# Mutating a nanobody against a Listeriaceae DUF3885 protein

The starting design was a nanobody modelled with all three CDR loops against a loop-rich, largely acidic surface of a DUF3885 domain-containing protein from Listeriaceae. Every structure and binding effect described here was computed, and none was measured.

Target sequence: MSKSFETYFSHNFGKLQLEPPLFYHAPVGIRFELGDPAEMDEEIYFKRVNYRAKRLFQEIFEPSDLIYLVVDKDTDSIRRYLKNKNLKYSLSMDSNSRIILKCKIEDLRCIRMLQAILNVDLIRKPRLRGQCWFINTRTNIIFHAYDDRGLDIVGNEASLLRSLYTQYQDWILDYDRAQIDHYFIE

Starting nanobody: QVQLQESGGGLVQPGGSLRLSCAASGSPFFLLDLGWYRQDPGKGRELVALIDTAGDTDYAGSVKGRFTISRDNAKNTVYLEMSSLKPEDTAVYYCNAIIRYAPGTEDSFWGQGTQVTVSS

Predicted structure:
């Protein structure tokens, strides 16, 4: 099980390490800003965080997509987000002992899971501390949300991310815009 | 632009207590990591206590068990409750705020400082 993940990942991403911040290590990627650091109203703040994250997730994943969900060592339990409690998982072959779940998007309560990830640095509940990596095997796109501030979407081909780049210009993290533009502007 | 205003410093006898306050404005308080630092005359600034946006705290070993950091998001204020004060706690105390935008991106802001003097 984990051997098949290692083969898949090595073939499509080479020696890429699943480490935050994923953007700086991936062949191509986009960093998106979720929360508005100038927003004084907490409820409006979270409304934008959840809206942007959900929209970007839905651009990357269809319900029937087959994914690898990779859960870092010491991450909070994800059992509450599994629709089928009998889904099988494996451990990674490296020293990190990550949990690797191969499943369809529709097998997970993805939006609830995403909301918990986004709450990690806040007093809102539920929280999901740790790192979770959603890897679409159809497109070889990796979705990684850090917290309420931002997320990285990376891949091995710029062409598969170009529509996302074009459509969500206003959501791109300004700090890294020059590098992001370099991937997509010929 | 975060602005920080400390208050509550003063002169106190050894074994006494003080409560420092730091009011923040100009940025959403619930997004701020907050801390207290202190500086002795002629020395560098040292960490005293931290409280993050989730309410988790950390303390310098020299103050653990005697000082308590807390935050009141409704009042946009961070506090330092100091008890069992020692002459060694004499310093200017500074409020610090950090707002993080993305991994590797942050801004740091400081207050003007408030003097705490512990002497008999």
């Amino acid at each position: 099980m984990s051997k098949s993940f290692e083969t898949y990942f090595s073939h499509n991403f080479g020696k890429l390490q699943l480490e935050p911040p994923l953007f700086y290590h991936a062949p191509v990627g986009i960093r998106f800003e979720l929360g508005d650091p100038a927003e004084m109203d907490e409820e409006i703040y979270f409304k934008r965080v959840n809206y942007r994250a959900k929209r970007l997730f839905q651009e990357i994943f269809e319900p029937s997509d087959l994914i690898y969900l990779v859960v870092d060592k010491d991450t909070d339990s994800i059992r509450r987000y599994l629709k089928n409690k009998n889904l099988k998982y494996s451990l990674s072959m490296d020293s990190n002992s990550r949990i690797i779940l191969k499943c369809k998007i529709e097998d997970l309560r993805c939006i609830r899971m995403l909301q918990a990830i986004l709450n990690v640095d806040l007093i809102r509940k539920p929280r999901l501390r740790g790192q979770c990596w959603f890897i679409n095997t159809r497109t070889n796109i990796i979705f990684h949300a850090y917290d309420d501030r931002g997320l990285d979407i990376v891949g091995n081909e710029a062409s598969l991310l170009r529509s996302l780049y074009t459509q969500y210009q206003d959501w791109i993290l300004d700090y890294d815009r020059a590098q992001i533009d370099h991937y997509f502007i010929e | 632009q975060v602005q920080l205003q400390e208050s509550g410093g003063g002169l106190v006898q050894p074994g006494g207590s003080l409560r420092l306050s730091c009011a923040a404005s100009g940025s959403p308080f619930f997004l701020l990591d907050l801390g207290w630092y202190r500086q002795d005359p002629g020395k560098g600034r040292e960490l005293v206590a931290l409280i993050d946006t989730a309410g988790d705290t950390d303390y310098a070993g020299s103050v653990k068990g005697r000082f308590t950091i807390s935050r009141d998001n409704a009042k946009n204020t961070v506090y330092l409750e100091m008890s069992s004060l020692k002459p060694e706690d004499t310093a200017v105390y500074y409020c610090n705020a950090i707002i993080r935008y993305a991994p590797g991106t942050e801004d740091s802001f400081w207050g003007q400082g408030t003097q705490v003097t512990v002497s008999s």

Numbering is sequential along each chain, without an antibody scheme. CDR1 lay against the target's Pro37 to Met40 loop and the helical residues Glu42 and Tyr45. In CDR2, Thr53 and Ala54 hydrogen-bonded to the backbone of target Asp121, and Asp56 formed a salt bridge with target Arg129. CDR3 reached the target's Pro37, Tyr146, Arg149, Leu173 and Tyr175.

Each round tested a nanobody mutation against the parent sequence, meaning the best design up to that point.

## Round 1: Pro28Tyr

Pro28 in CDR1 nestled against target Pro37, Ala38, Glu39 and Met40. Swapping it for tyrosine gave a predicted loss. The mutant could not be placed reliably on the target, perhaps because proline's compact ring had both fitted this spot and held CDR1 in shape.

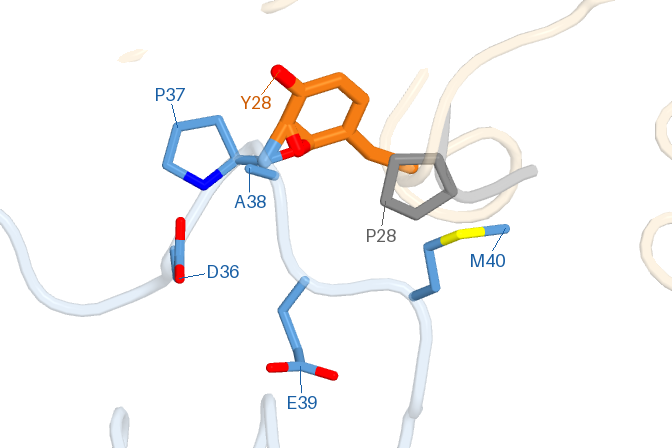
Pro28Tyr beside target Asp36 to Met40, with the old side chain gray, the new one orange and target residues blue. In every panel, a dashed line is a polar contact in that particular model; a bond that most other predictions lack is treated as absent in the text.

## Round 2: Ser27Arg

Ser27 in CDR1 only grazed target Pro37 and Met40. Arginine brought a predicted gain and joined the parent sequence.

It donated a hydrogen bond to the backbone of target Pro37. CDR3 also shifted: Ala102 met target Arg149, and Pro103 traded target Tyr146 for Tyr175. With several contacts changing, the new bond was not necessarily the cause.

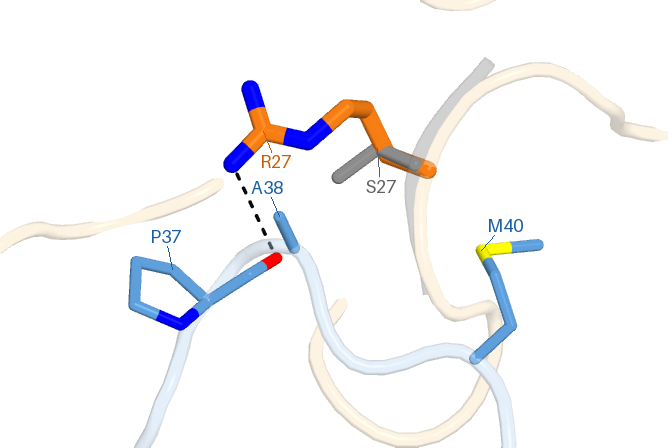
Ser27Arg with target Pro37, Ala38 and Met40.

## Round 3: Ile99Lys

Ile99 in CDR3 had only marginal contact with target Pro37. The lysine mutant showed a large predicted loss and no dependable binding mode. So faint a contact does not explain that, though isoleucine may have supported the loop's own structure.

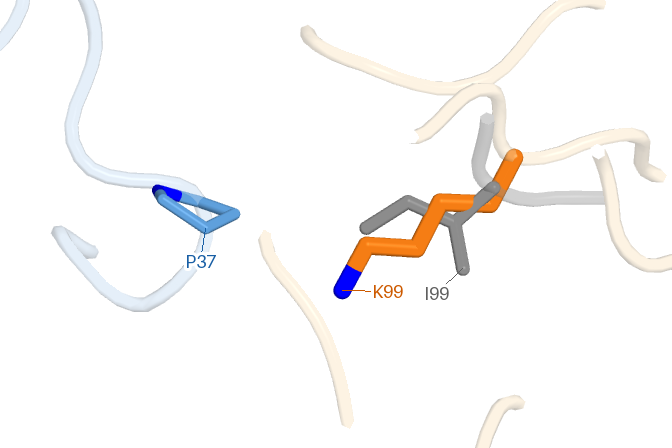
Ile99Lys with target Pro37.

## Round 4: Pro28Ser

Serine was next to replace Pro28, which still rested along the target's Pro37 to Met40 loop. A large predicted loss followed, with the complex left uncertain. Since both a bulky and a small replacement had suffered, proline's rigidity and shape probably mattered more than size alone.

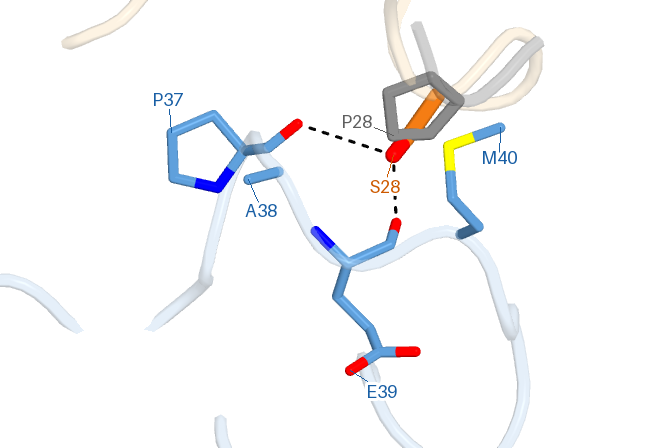
Pro28Ser with target Pro37 to Met40.

## Round 5: Ala54Val

Ala54 in CDR2 leaned on target Leu122. Valine left predicted binding essentially unchanged, so alanine stayed.

The branched side chain touched target Asp121, Leu122 and Arg127, while Ala102 left target Arg149 and Pro103 returned from target Tyr175 to Tyr146. There seemed to be room for extra bulk, but no net reward.

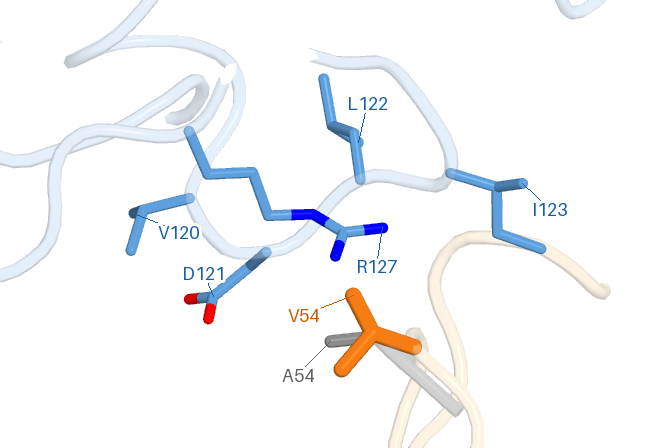
Ala54Val with target Val120 to Ile123 and Arg127.

## Round 6: Leu31Asn

Leu31 in CDR1 sat against target Pro37 and Tyr45. With asparagine the predicted loss was large, and no trustworthy complex emerged. A polar amide is likely a poor substitute for leucine's branched hydrocarbon against those rings.

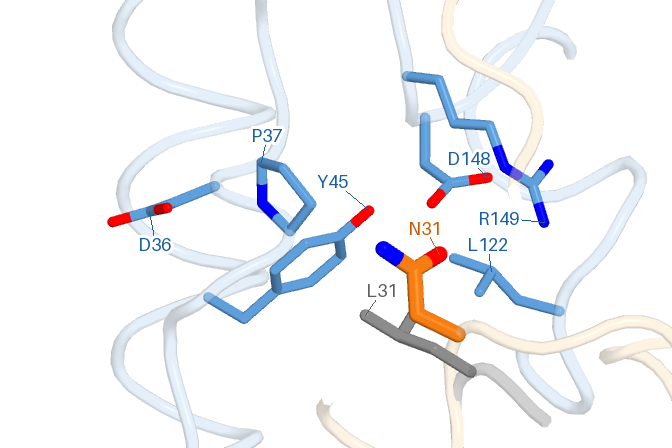
Leu31Asn with target Pro37, Tyr45 and surrounding residues.

## Round 7: Arg100Met

Arg100 in CDR3 now just brushed target Arg149. Methionine caused a large predicted loss, and the nanobody's position became doubtful. The old contact says little about why, but removing a positive charge may have been costly on this acidic surface.

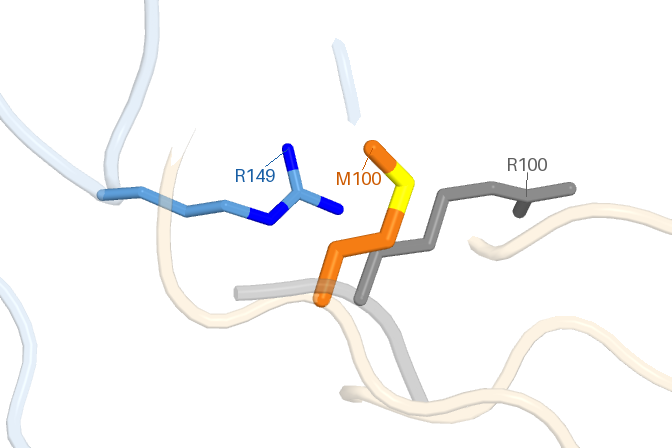
Arg100Met with target Arg149.

## Round 8: Leu31Met

This mutation put methionine in place of Leu31, the neighbor of target Pro37 and Tyr45. The result was a large predicted loss, with no well-defined complex. Methionine is hydrophobic but unbranched and flexible, which suggests that this spot needed leucine's shape as well as its greasiness.

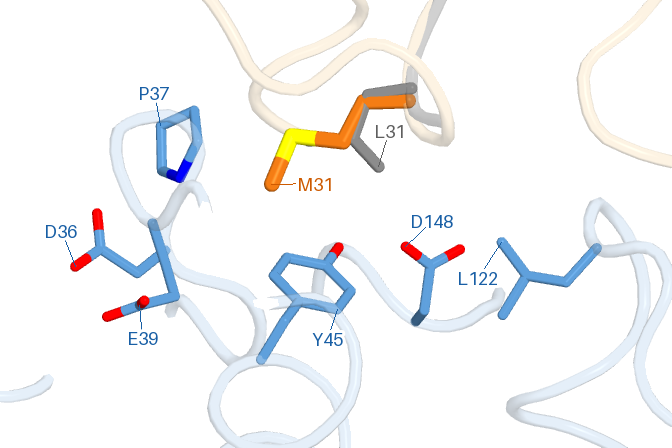
Leu31Met with target Pro37, Tyr45 and surrounding residues.

## Round 9: Arg100Lys

Lysine was tried at Arg100, whose contact with target Arg149 was minimal. It produced a predicted gain and was carried forward.

Lys100 settled against target Arg149 and hydrogen-bonded to it through its own backbone. Unlike methionine, lysine retained the positive charge, and its slimmer tip may have let the loop sit closer than arginine allowed.

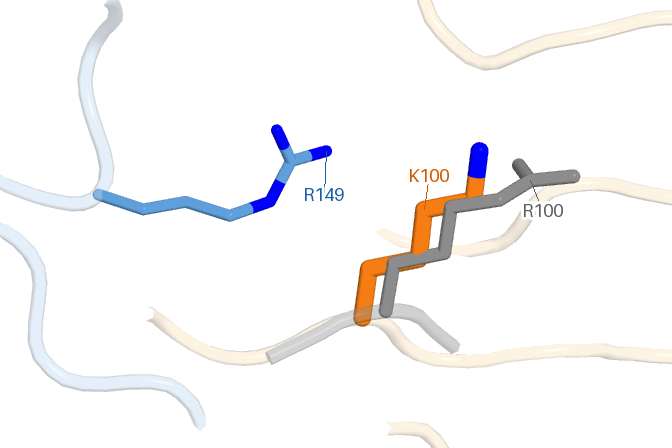
Arg100Lys with target Arg149.

## Round 10: Phe30Leu

Phe30 in CDR1 lay against Glu42 and Tyr45 on the target's helix. Leucine led to a large predicted loss and an unreliable model of the complex. A broad aromatic face probably covered this patch in a way the smaller side chain could not.

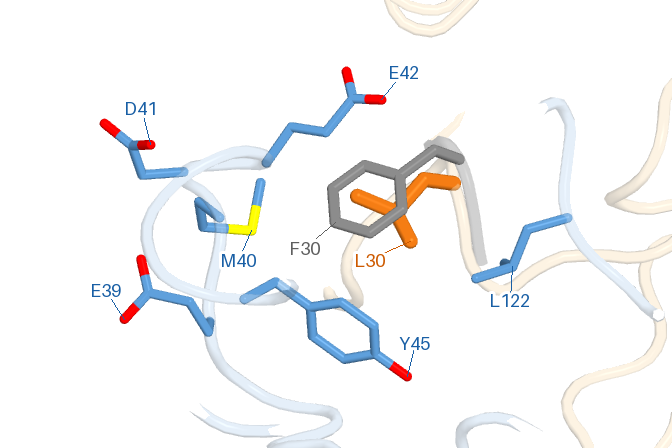
Phe30Leu with target Glu42, Tyr45 and surrounding residues.

## Round 11: Leu31Asn

Asparagine was tested again, now with Lys100 in the parent sequence and Leu31 still against target Pro37 and Tyr45. Once more there was a large predicted loss and no credible placement. The CDR3 change apparently could not make up for losing leucine's nonpolar fit.

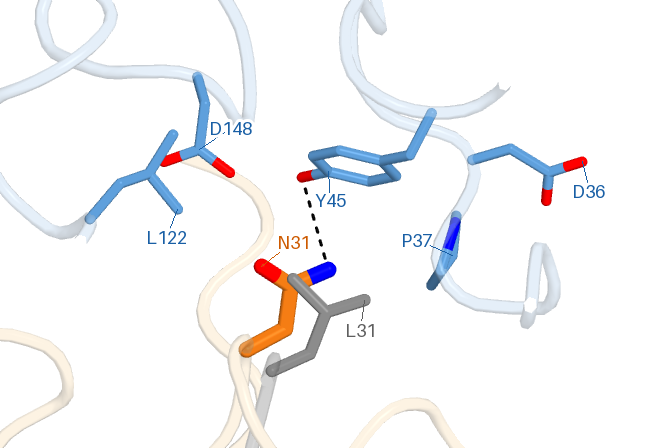
Leu31Asn with target Asp36, Pro37, Tyr45, Leu122 and Asp148.

## Round 12: Arg27Val

Arg27 was hydrogen-bonded to the backbone of target Pro37. Predicted binding held about level with valine, and the parent sequence kept arginine.

Val27 lacked that bond and only skimmed target Met40. Pro28 lost target Pro37, while Phe30 picked up target Asp41. Arginine's bond and charge therefore looked dispensable, possibly because CDR1 could resettle.

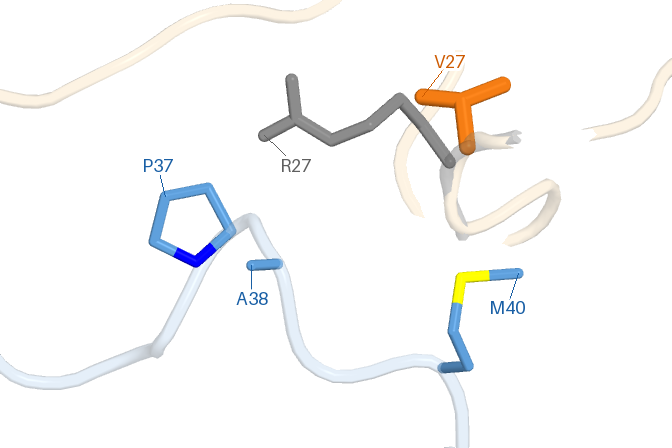
Arg27Val with target Pro37, Ala38 and Met40.

## Round 13: Phe30Arg

Arginine replaced Phe30, the ring beside target Glu42 and Tyr45. It incurred a large predicted loss, leaving the binding mode unresolved. Although arginine can pair with glutamate, this result and the leucine one both pointed to a need for the aromatic ring.

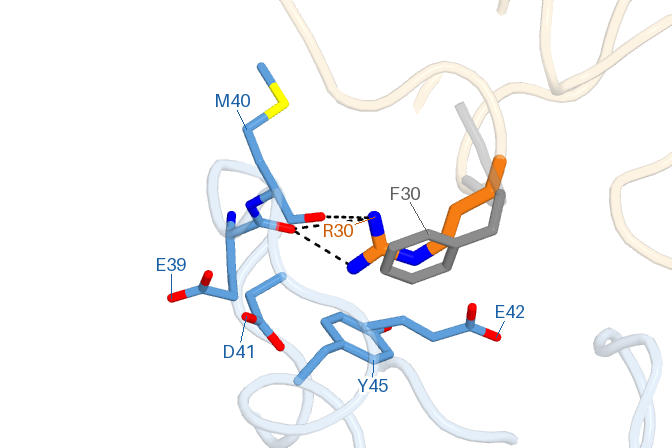
Phe30Arg with target Glu39 to Glu42 and Tyr45.

## Round 14: Pro103Ser

Pro103 in CDR3 rested on target Leu173 and Tyr175. Serine yielded a predicted gain and became part of the parent sequence.

Ser103 kept only the Tyr175 contact, but the backbone of Ala102 gained a hydrogen bond to target Arg31, and Phe30 reached target Asp41. Releasing proline's constraint may have let CDR3 adopt a better-fitting backbone.

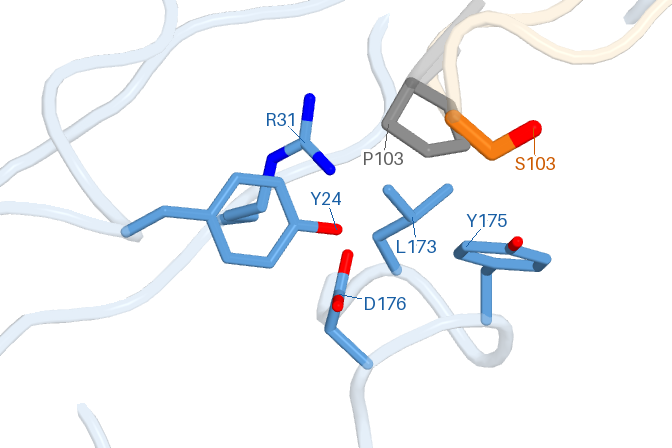
Pro103Ser with target Arg31, Leu173, Tyr175 and surrounding residues.

## Round 15: Thr53His

Thr53 in CDR2 hydrogen-bonded to the backbone of target Asp121. Histidine came out as a predicted loss.

His53 preserved that bond, pressed against target Asp121 and Leu122, and hydrogen-bonded to target Arg149. Ala54 also gained contact with target Leu122, and Asp56 formed a salt bridge with target Arg127. These additions do not explain the loss, though accommodating the larger polar ring may have carried a cost.

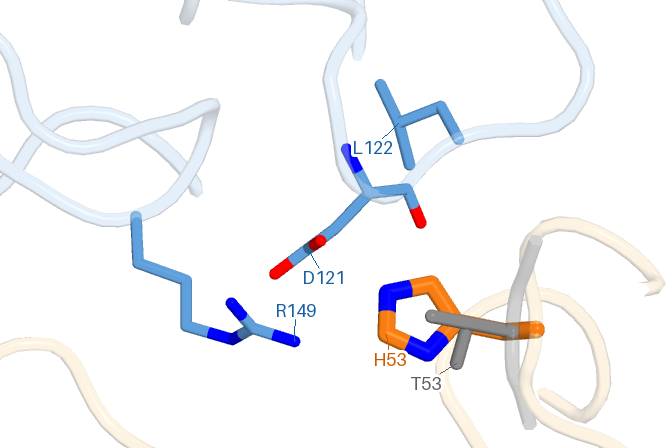
Thr53His with target Asp121, Leu122 and Arg149.

## Round 16: Ala102Thr

Ala102 in CDR3 touched target Arg149 and Leu173, with its backbone bonded to target Arg31. Changing it to threonine resulted in a predicted loss.

Thr102 kept those interactions and added a hydrogen bond to the backbone of target Arg149, but Lys100 no longer nestled against that residue. The branched side chain may have nudged the loop out of its better arrangement.

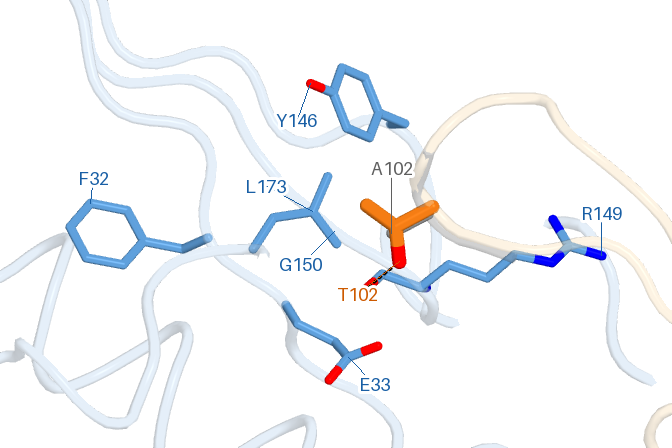
Ala102Thr with target Arg149, Leu173 and surrounding residues.

## The final design and what the target wants

The best design was the round 14 sequence, carrying Ser27Arg, Arg100Lys and Pro103Ser. It showed a large predicted gain over the start and a confidently modelled interface.

Final nanobody: QVQLQESGGGLVQPGGSLRLSCAASGRPFFLLDLGWYRQDPGKGRELVALIDTAGDTDYAGSVKGRFTISRDNAKNTVYLEMSSLKPEDTAVYYCNAIIKYASGTEDSFWGQGTQVTVSS

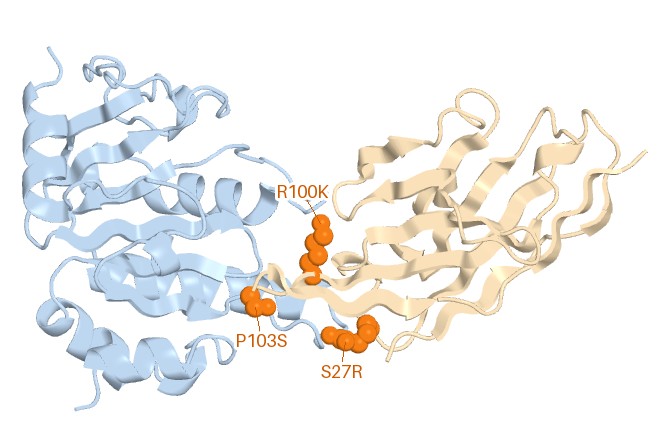
The final complex, with the target pale blue, the nanobody pale orange and side chains that differ from the start as orange spheres.

The predictions favor a closely fitted CDR1: rigid Pro28 on the target's Pro37 to Met40 loop, aromatic Phe30 by target Glu42 and Tyr45, and branched, nonpolar Leu31 against target Pro37 and Tyr45. Binder position 27 is more forgiving, accepting arginine or valine.

In CDR3, they favor keeping Ile99, with lysine at 100 beside target Arg149, small alanine at 102 and serine at 103, an arrangement with backbone hydrogen bonds to target Arg149 and Arg31. In CDR2, they prefer threonine to histidine at 53, by target Asp121, and tolerate alanine or valine at 54.

They argue against replacing the CDR1 anchors even with other hydrophobic residues, adding charge at 99 or removing it at 100. Extra hydrogen bonds alone are no reason to keep a mutation, since those at 53 and 102 came with weaker predicted binding.